The starting design is a 73-residue minibinder that lies against a bacterial DUF4399 domain-containing protein, pairing its third and fourth strands with strands of the target. All structures and binding outcomes here are computed, and none has been measured.

Target: MNLTSNIMAQPSAKEVRGAAPVVPVKNEPLPKLFVYPPLAGPLKLGQVVIQYRADNVHFVPVYGVGALDVSPRVGHVHVTVDNAAWHWADASGEPIILNGFLPGKHTVLIELADPTHKIIDSKEVSFIIPDVKKG

Starting binder: MKRKRKRPYVRPKQKEGYVVFNVYDKDDRFLFAILRPKRKSKRVRINFEFPDGSILIAEIDENEGELVVLEEE

Backbone model:
């Protein structure tokens, strides 16, 4: 038995196991949302296809305060159509595809959110749904 | 009259190659549809948050190819 006087500082279980590489990163670059205009081709037929991406946020369906400390940063978007009082959450990172609108002007607000649904960045797009039957 | 709605709602249906979420207001007027491509290797989850604070969770189950609608709260 050596010297067991021991241990003035016992390593934590994390240190003993070769510590996970996850480090809380308070200084990560600021998240930024990019939203592109709806694709012109589909829009001529009344279909809305909106591409988006984010820097410094990975889109994953993980929620709650425990996910705030994940590195790289994770999050999702909230999507609101025509300033409705409700929205849906989308963590897929895939294009937003909408159809069936009445002709005329519409808007889509896309908000980048952290896992607790706090909004980090937002962009809004507007578009015109053509009236293919102008009577 | 159980079909009278207090809030907007969503009706999922399947189409070739994608799932469609038809969105209606509380008066049963169709507003628009959300289209999601079917992905065999991916589970996709949509949370709808409504004005009364209720949440509807829709999830695509890659194993069954069916849309699973979870409880709203």
């Amino acid at each position: 038995m050596n010297l067991t006087s021991n241990i003035m500082a016992q390593p934590s279980a994390k240190e003993v196991r070769g510590a996970a590489p996850v480090v809380p990163v308070k200084n990560e670059p600021l998240p930024k949302l990019f939203v592109y205009p709806p694709l012109a081709g589909p829009l001529k037929l009344g279909q809305v296809v909106i591409q988006y991406r984010a820097d410094n946020v990975h889109f994953v369906p993980v929620y709650g305060v425990g996910a705030l400390d994940v590195s790289p940063r994770v999050g999702h978007v909230h999507v609101t159509v025509d300033n409705a009082a409700w929205h849906w959450a989308d963590a897929s990172g895939e294009p937003i595809i909408l159809n069936g609108f009445l002709p005329g002007k519409h808007t889509v607000l896309i908000e980048l959110a952290d896992p607790t649904h706090k909004i980090i960045d937002s962009k809004e797009v507007s578009f015109i749904i053509p009236d293919v039957k102008k009577g | 009259m159980k079909r009278k709605r207090k809030r907007p709602y969503v009706r999922p249906k399947q189409k070739e190659g994608y799932v469609v979420f038809n969105v209606y207001d509380k008066d049963d007027r169709f507003l628009f549809a959300i289209l999601r491509p079917k992905r065999k290797s991916k589970r996709v989850r949509i949370n709808f948050e409504f004005p009364d604070g209720s949440i509807l969770i829709a999830e695509i189950d890659e194993n069954e190819g069916e849309l699973v609608v979870l409880e709203e709260e």

On binder strand 3, Ala33 and Leu35 make backbone hydrogen bonds with target Asn99 and Ile97. On strand 4, Asn47 and Glu49 do the same with target Ala89 and His87. Between these pairings, binder Phe32, Ile34, Ile46, Phe48 and Phe50 cover a hydrophobic patch around target Trp86 and Trp88. Binder Arg36 forms a salt bridge with target Asp90, as do binder Arg39 and Lys42 with target Glu94. This design is the first reference, meaning the best design so far, from which each candidate is made and against which it is judged.

The first candidate carries A33S, at the alanine whose backbone pairs with target Asn99. The calculation has no real preference between the two designs. Serine keeps the hydrogen bond, as suits a contact made through the main chain, and its hydroxyl finds no target partner. Ala33 stays.

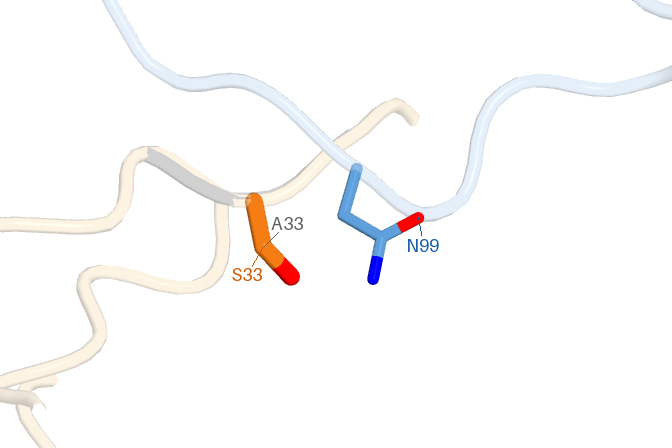
A33S beside target Asn99, with the old side chain in gray, the new one in orange and the target in blue. Only one of the repeated predictions is pictured each time, with dashes for its possible hydrogen bonds; the discussion ignores those that don't recur across predictions.

Next come F32L, A33K and F48Q together. Binder Phe32 rests among target Val81, Trp86, Trp88, Leu98 and Phe101, binder Ala33 pairs with target Asn99, and binder Phe48 lies against both tryptophans. The calculation strongly disfavors this candidate. It yields no reliable pose, so there are no new contacts to read. Loss of hydrophobic cover is a plausible cause, though the replacements cannot be separated here.

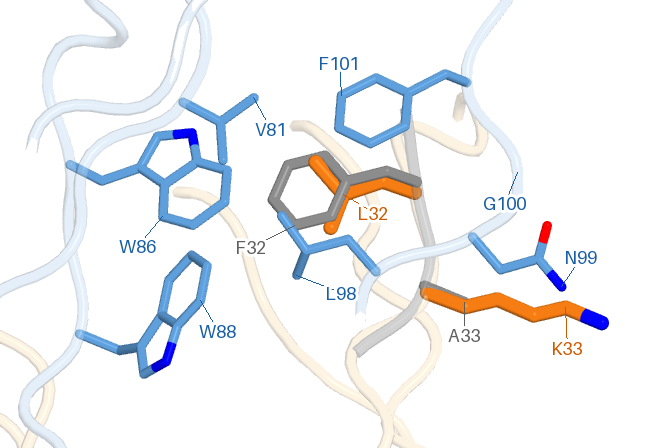
F32L and A33K with target Val81, Trp86, Trp88 and Leu98 through Phe101.

V23R, F32W and L35Y alter a strand 2 valine that touches target Trp86, the phenylalanine in the hydrophobic patch, and the leucine lying along target Ile97. This set is heavily disfavored, and the binder cannot be placed with confidence. A charge beside the patch or crowding by the larger rings could each be responsible.

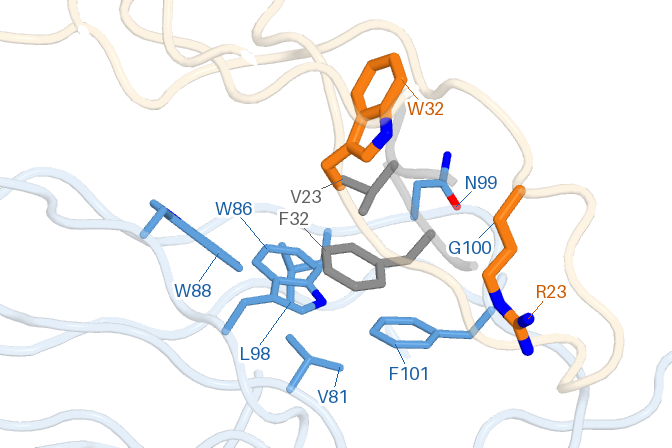
F32W and V23R laid onto the reference pose, near target Val81, Trp86, Trp88 and Leu98 through Phe101.

R45V replaces a strand 4 arginine that only grazes target Ala89. The candidate is neither favored nor disfavored. Valine makes no lasting contact with the target, which suggests that the long charged side chain adds little to the interface. The reference is unchanged.

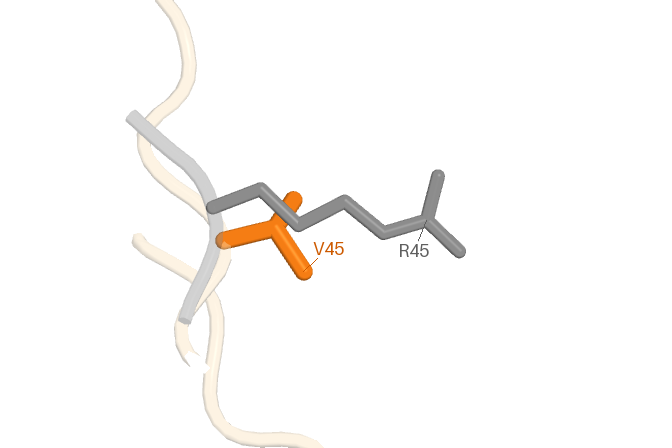
R45V, with no target residue close enough to be drawn.

F32L now appears alone, removing the ring that reaches target Val81, Trp86, Trp88, Leu98 and Phe101. It comes out about level with the reference and is not kept. Leucine touches only target Leu98, so a smaller hydrophobic residue seems sufficient despite the lost contacts. F32L by itself therefore does not account for the large penalty it shared with A33K and F48Q.

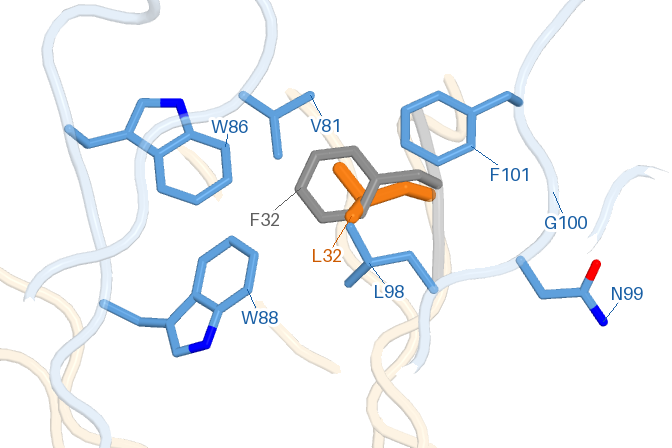
F32L among target Val81, Trp86, Trp88 and Leu98 through Phe101.

N47F puts an aromatic ring on the strand 4 position whose backbone bonds to target Ala89. The calculation is essentially indifferent. Phe47 keeps that bond and settles against target Tyr63 and Ala89, while binder Arg39 adds packing against target Glu94. The extra contact brings no evident predicted benefit, and the asparagine stays.

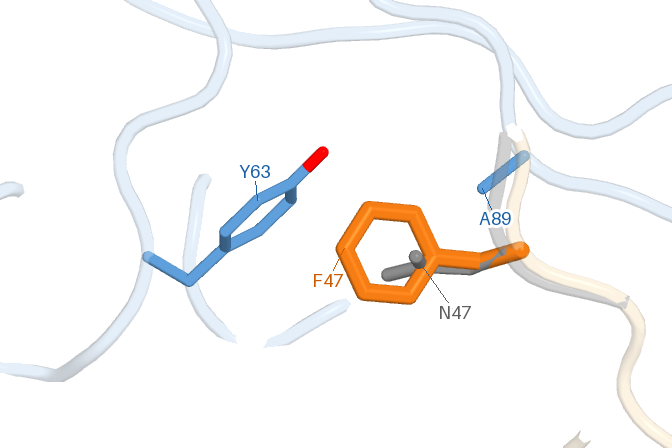
N47F beside target Tyr63 and Ala89.

V68E changes a strand 6 valine that has no steady contact with the target. The calculation favors it, and it becomes the new reference. Glu68 also stays clear of the target, so the contacts do not explain the gain. An effect on the binder's own fold or surface charge is possible.

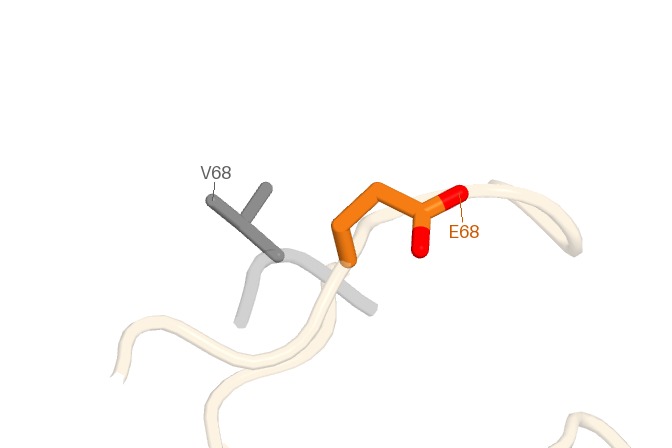
V68E, with the earlier binder laid onto the new pose and no target residue close enough to be drawn.

With Glu68 carried forward, the next candidate combines Y18L, F48Y and P51G. Binder Tyr18 brushes target Ile97, Phe48 lies on the target's tryptophan pair, and Pro51 sits in a loop against target Ala85. The result is strongly disfavored. Leu18 and Gly51 hold no steady target contact, and Tyr48 merely skims target His87. Binder Pro37 and Phe50 leave target Ile97 and Trp86, although the salt bridge from binder Arg36 to target Asp90 returns. A hydroxyl may fit poorly in the patch, and glycine may loosen the loop, but neither is tested alone.

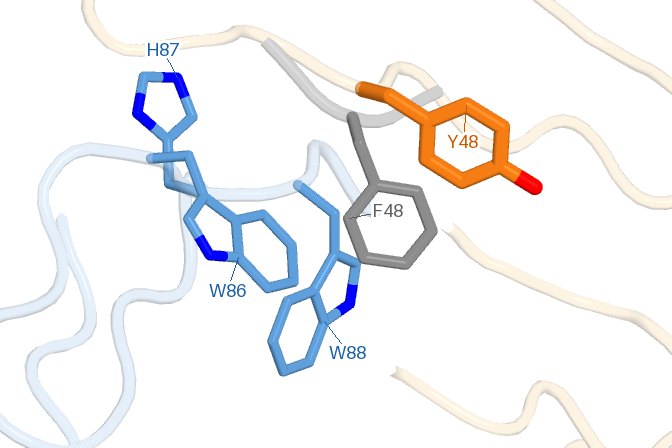
F48Y with target Trp86, His87 and Trp88.

F48N is a single replacement of the ring that spans target Trp86 and Trp88. The calculation disfavors it by a wide margin. Asparagine still reaches Trp86 but loses Trp88. A small polar amide is probably a poor substitute for a broad nonpolar face against these indole rings, and this time the cost belongs to position 48 alone.

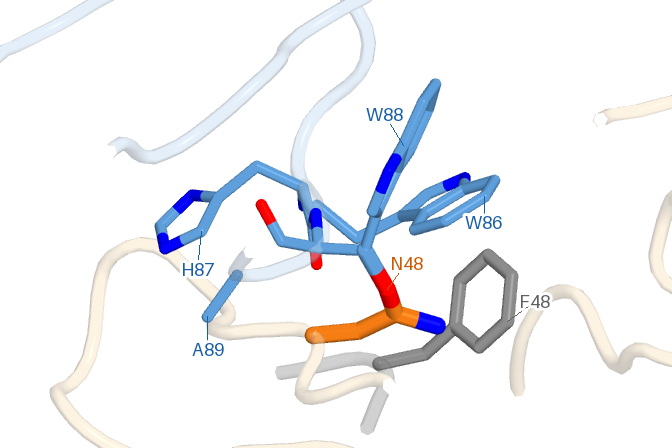
F48N with target Trp86, His87, Trp88 and Ala89.

Further along strand 4, F50L replaces another phenylalanine that leans on target Trp86. Neither design is clearly favored, so the reference stands. Leucine preserves the contact, and binder Leu31 now also packs against that tryptophan. Position 50 appears able to do its job without an aromatic ring.

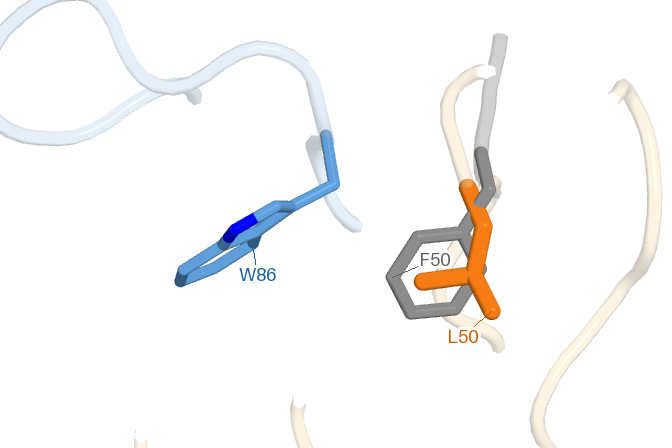
F50L beside target Trp86.

I46M exchanges a branched side chain resting on target Trp88 for a more flexible one. The calculation treats the two about equally. Methionine rests on the same tryptophan, suggesting some freedom of shape among nonpolar residues here. Ile46 is retained.

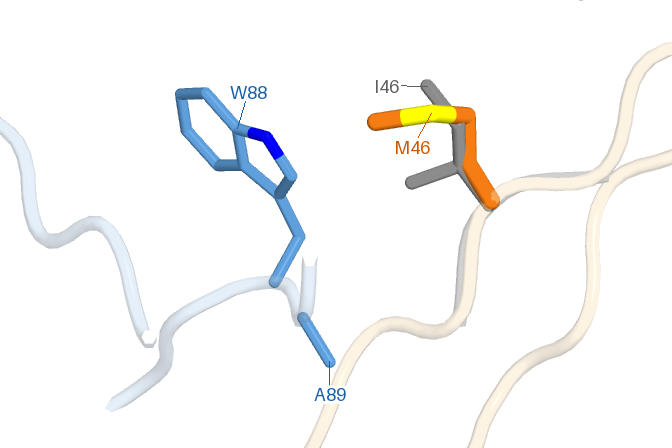
I46M beside target Trp88 and Ala89.

F30W enlarges a binder loop residue that lies over target Gly100. This replacement is disfavored. Tryptophan touches the same glycine and gains no other partner, so the contacts offer no clear explanation. The larger ring may be harder for the loop to accommodate.

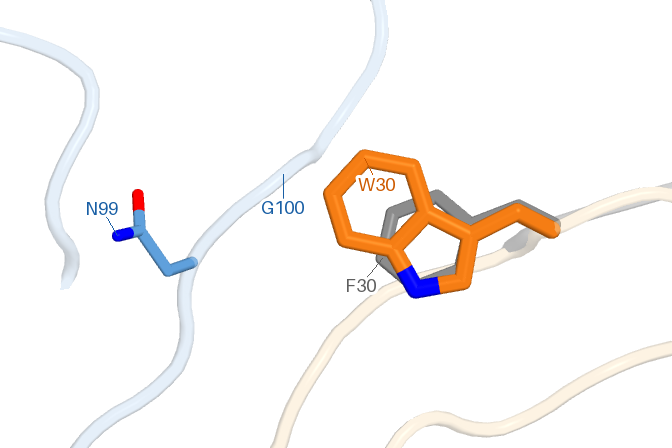
F30W near target Asn99 and Gly100.

F32I, A33F and L35K all fall on strand 3, where the old residues respectively fill the hydrophobic patch, pair with target Asn99 and lie along target Ile97. The calculation disfavors the combination. The backbone bonds survive, with Phe33 packing against target Asn99 and Lys35 against target Ile97. Ile32 keeps target Val81, Trp88 and Phe101 but loses Trp86 and Leu98, and binder Pro37 comes away from target Ile97. Poorer nonpolar packing along the strand may be the cause, without any one replacement being singled out.

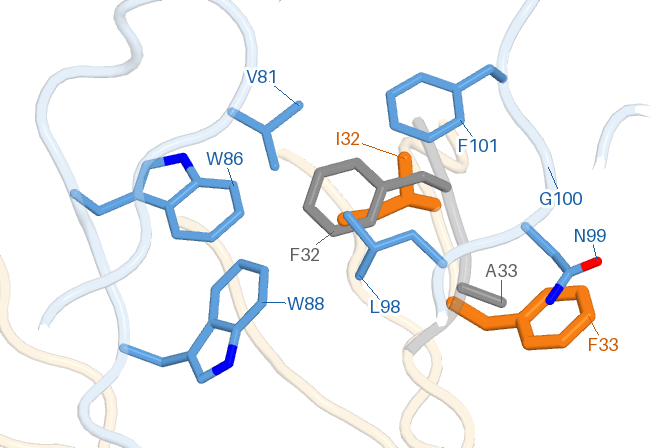
F32I and A33F with target Val81, Trp86, Trp88 and Leu98 through Phe101.

Another candidate joins L31F, N47R and P51K. Binder Leu31 lightly contacts target Trp86, Gly100 and Phe101, binder Asn47 pairs with target Ala89, and binder Pro51 rests on target Ala85. It is disfavored relative to the reference. Phe31 now packs against target Val81, Asp82 and Trp86, Arg47 adds packing on target Ala89, and Lys51 adds a backbone bond to target Ala85. These gains do not explain the result. The added positive charge or the loss of proline's rigidity might outweigh them.

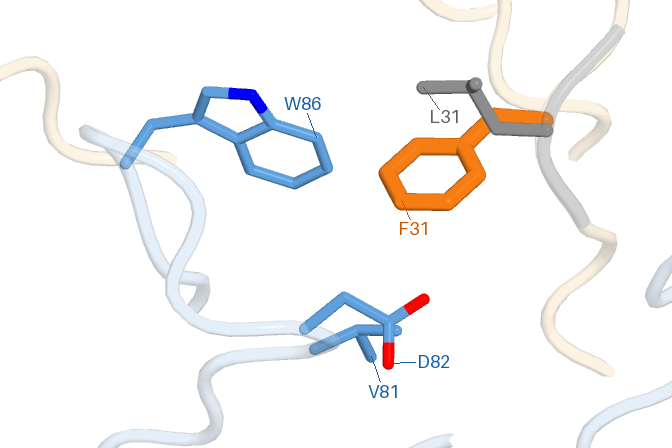
L31F with target Val81, Asp82 and Trp86.

V23L, V44I and N47E follow. Binder Val23 touches target Trp86, Val44 on strand 4 has no steady target contact, and Asn47 bonds through its backbone to target Ala89. This candidate is favored by the calculation and becomes the reference, with all three replacements joining V68E. Leu23 and Glu47 keep their predecessors' contacts, and Ile44 stays off the target. Binder Arg36 and Lys42 regain salt bridges to target Asp90 and Glu94, while binder Phe48 leaves target Trp86 but holds Trp88. Slightly fuller packing or the restored bridges may help, but the credit belongs to the set.

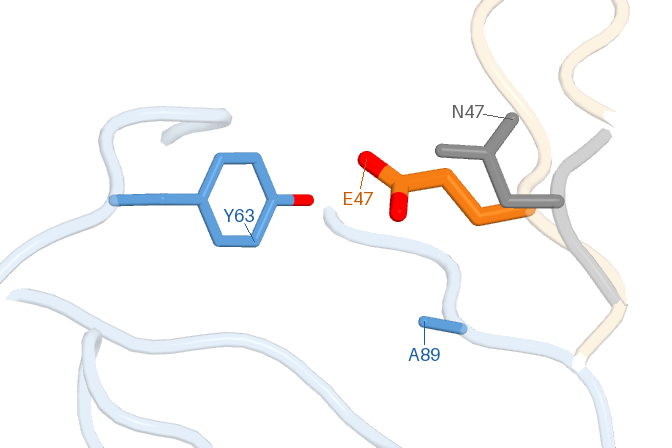
N47E beside target Tyr63 and Ala89.

On this new reference, P8Y, F32L and F48Q replace a loop proline touching target Trp86, the strand 3 ring in the patch, and the ring on target Trp88. The calculation strongly disfavors them. The binder shifts, leaving Tyr8 in faint contact with target Trp86, Leu32 on target Val81 and Phe101, and Gln48 on target Ala85 and Trp86. Binder Pro37 slides from target Ile97 to Glu94, and binder Lys42 loses its salt bridge. As with F48N, an amide at position 48 misses target Trp88, which makes F48Q a likely contributor.

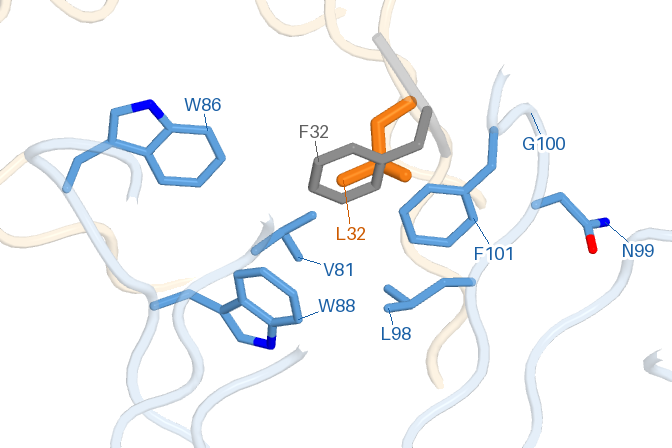
F32L with target Val81, Trp86, Trp88 and Leu98 through Phe101.

L23Y, P37R and F48K change binder residues that pack against target Trp86, Ile97 and Trp88, respectively. The candidate is disfavored by a large margin, and no trustworthy pose emerges. Burying a lysine charge in the tryptophan patch would probably be costly, though the other replacements may add to the damage.

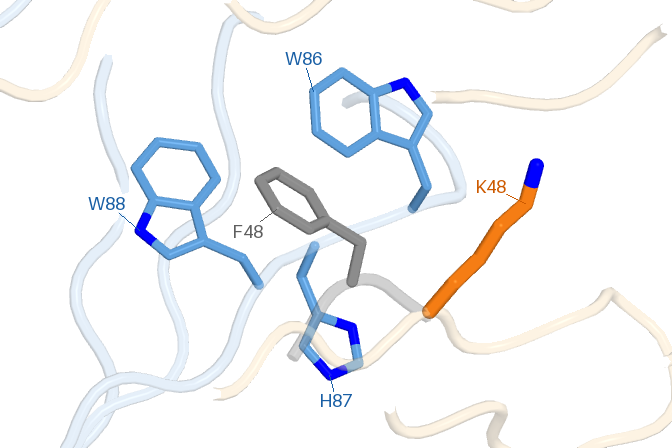
F48K laid onto the reference pose, with target Trp86, His87 and Trp88.

V69E replaces the strand 6 valine next to binder Glu68, another position without steady target contact. The calculation disfavors it. Glu69 stays off the target as well, but binder Arg39 loses its packing on target Glu94 and binder Lys42 its salt bridge there, while binder Phe48 regains target Trp86. The effect looks indirect. Neighboring side chains on a strand usually face opposite ways, which may be why glutamate fares differently at 68 and 69.

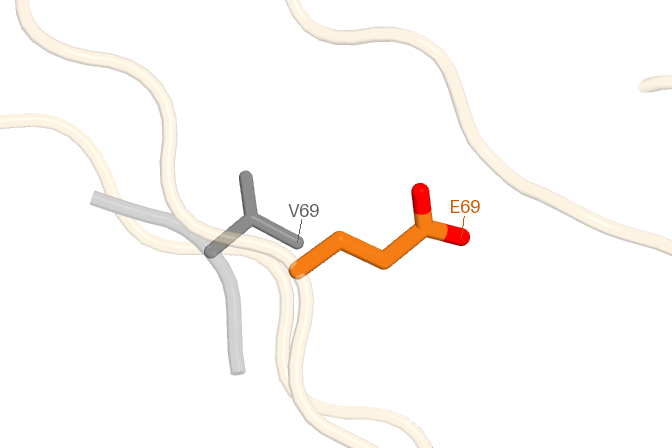
V69E, with the earlier binder laid onto the new pose and no target residue near enough to be drawn.

R39K, F48S and P51I replace the arginine bridging to target Glu94, the phenylalanine on target Trp88, and the proline now resting against target Ala85 and Trp86. Together they are strongly disfavored. Lys39 and Ile51 make no steady target contact, Ser48 only brushes target His87, and binder Lys42 loses its bridge to target Glu94. A small polar residue at 48 is again a likely cause, although both loop replacements also give up contacts.

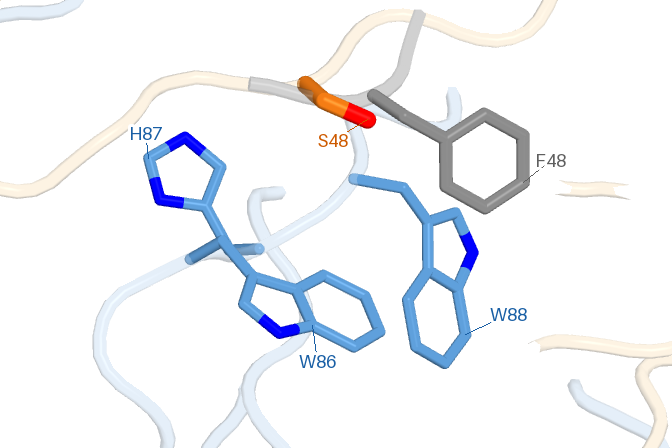
F48S with target Trp86, His87 and Trp88.

The best design overall carries V23L, V44I, N47E and V68E. The calculation favors it over the start and predicts its interface with confidence.

Final binder: MKRKRKRPYVRPKQKEGYVVFNLYDKDDRFLFAILRPKRKSKRIRIEFEFPDGSILIAEIDENEGELEVLEEE

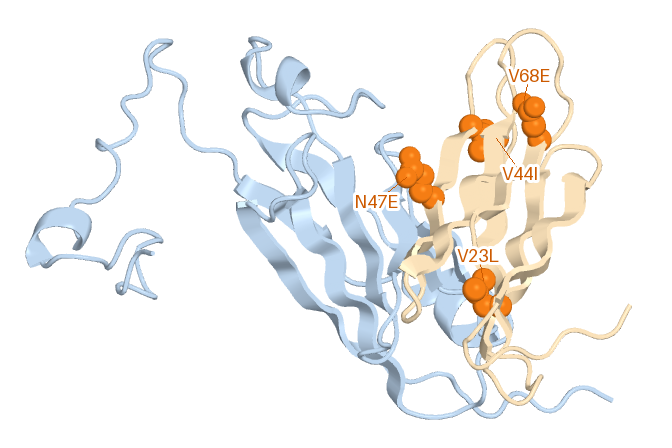
The whole final complex, with the target in pale blue, the binder in pale orange and the side chains that differ from the start as orange spheres.

For this target, the predictions favor a binder that pairs backbones through positions 33, 35, 47 and 49 and covers target Trp86 and Trp88 with nonpolar side chains. The clearest preference is for binder Phe48 on target Trp88. Every candidate that replaces it is strongly disfavored, although only asparagine is tested alone. The surrounding binder positions 23, 32, 34, 46 and 50 are hydrophobic in the favored designs, with some latitude: leucine is tolerated at 32 or 50, and methionine at 46. At the rim, those designs keep binder Phe30, Leu35, Pro37 and Pro51, along with basic residues at 36, 39 and 42 facing target Asp90 and Glu94.

The predictions also favor binder Glu68, for reasons the contacts do not show, and Leu23, Ile44 and Glu47 as a group. They argue against polar or charged side chains at 48, tryptophan at 30 and glutamate at 69. Extra contact alone is a poor guide, since the candidates that add it at 33 or 47 bring no predicted gain in binding.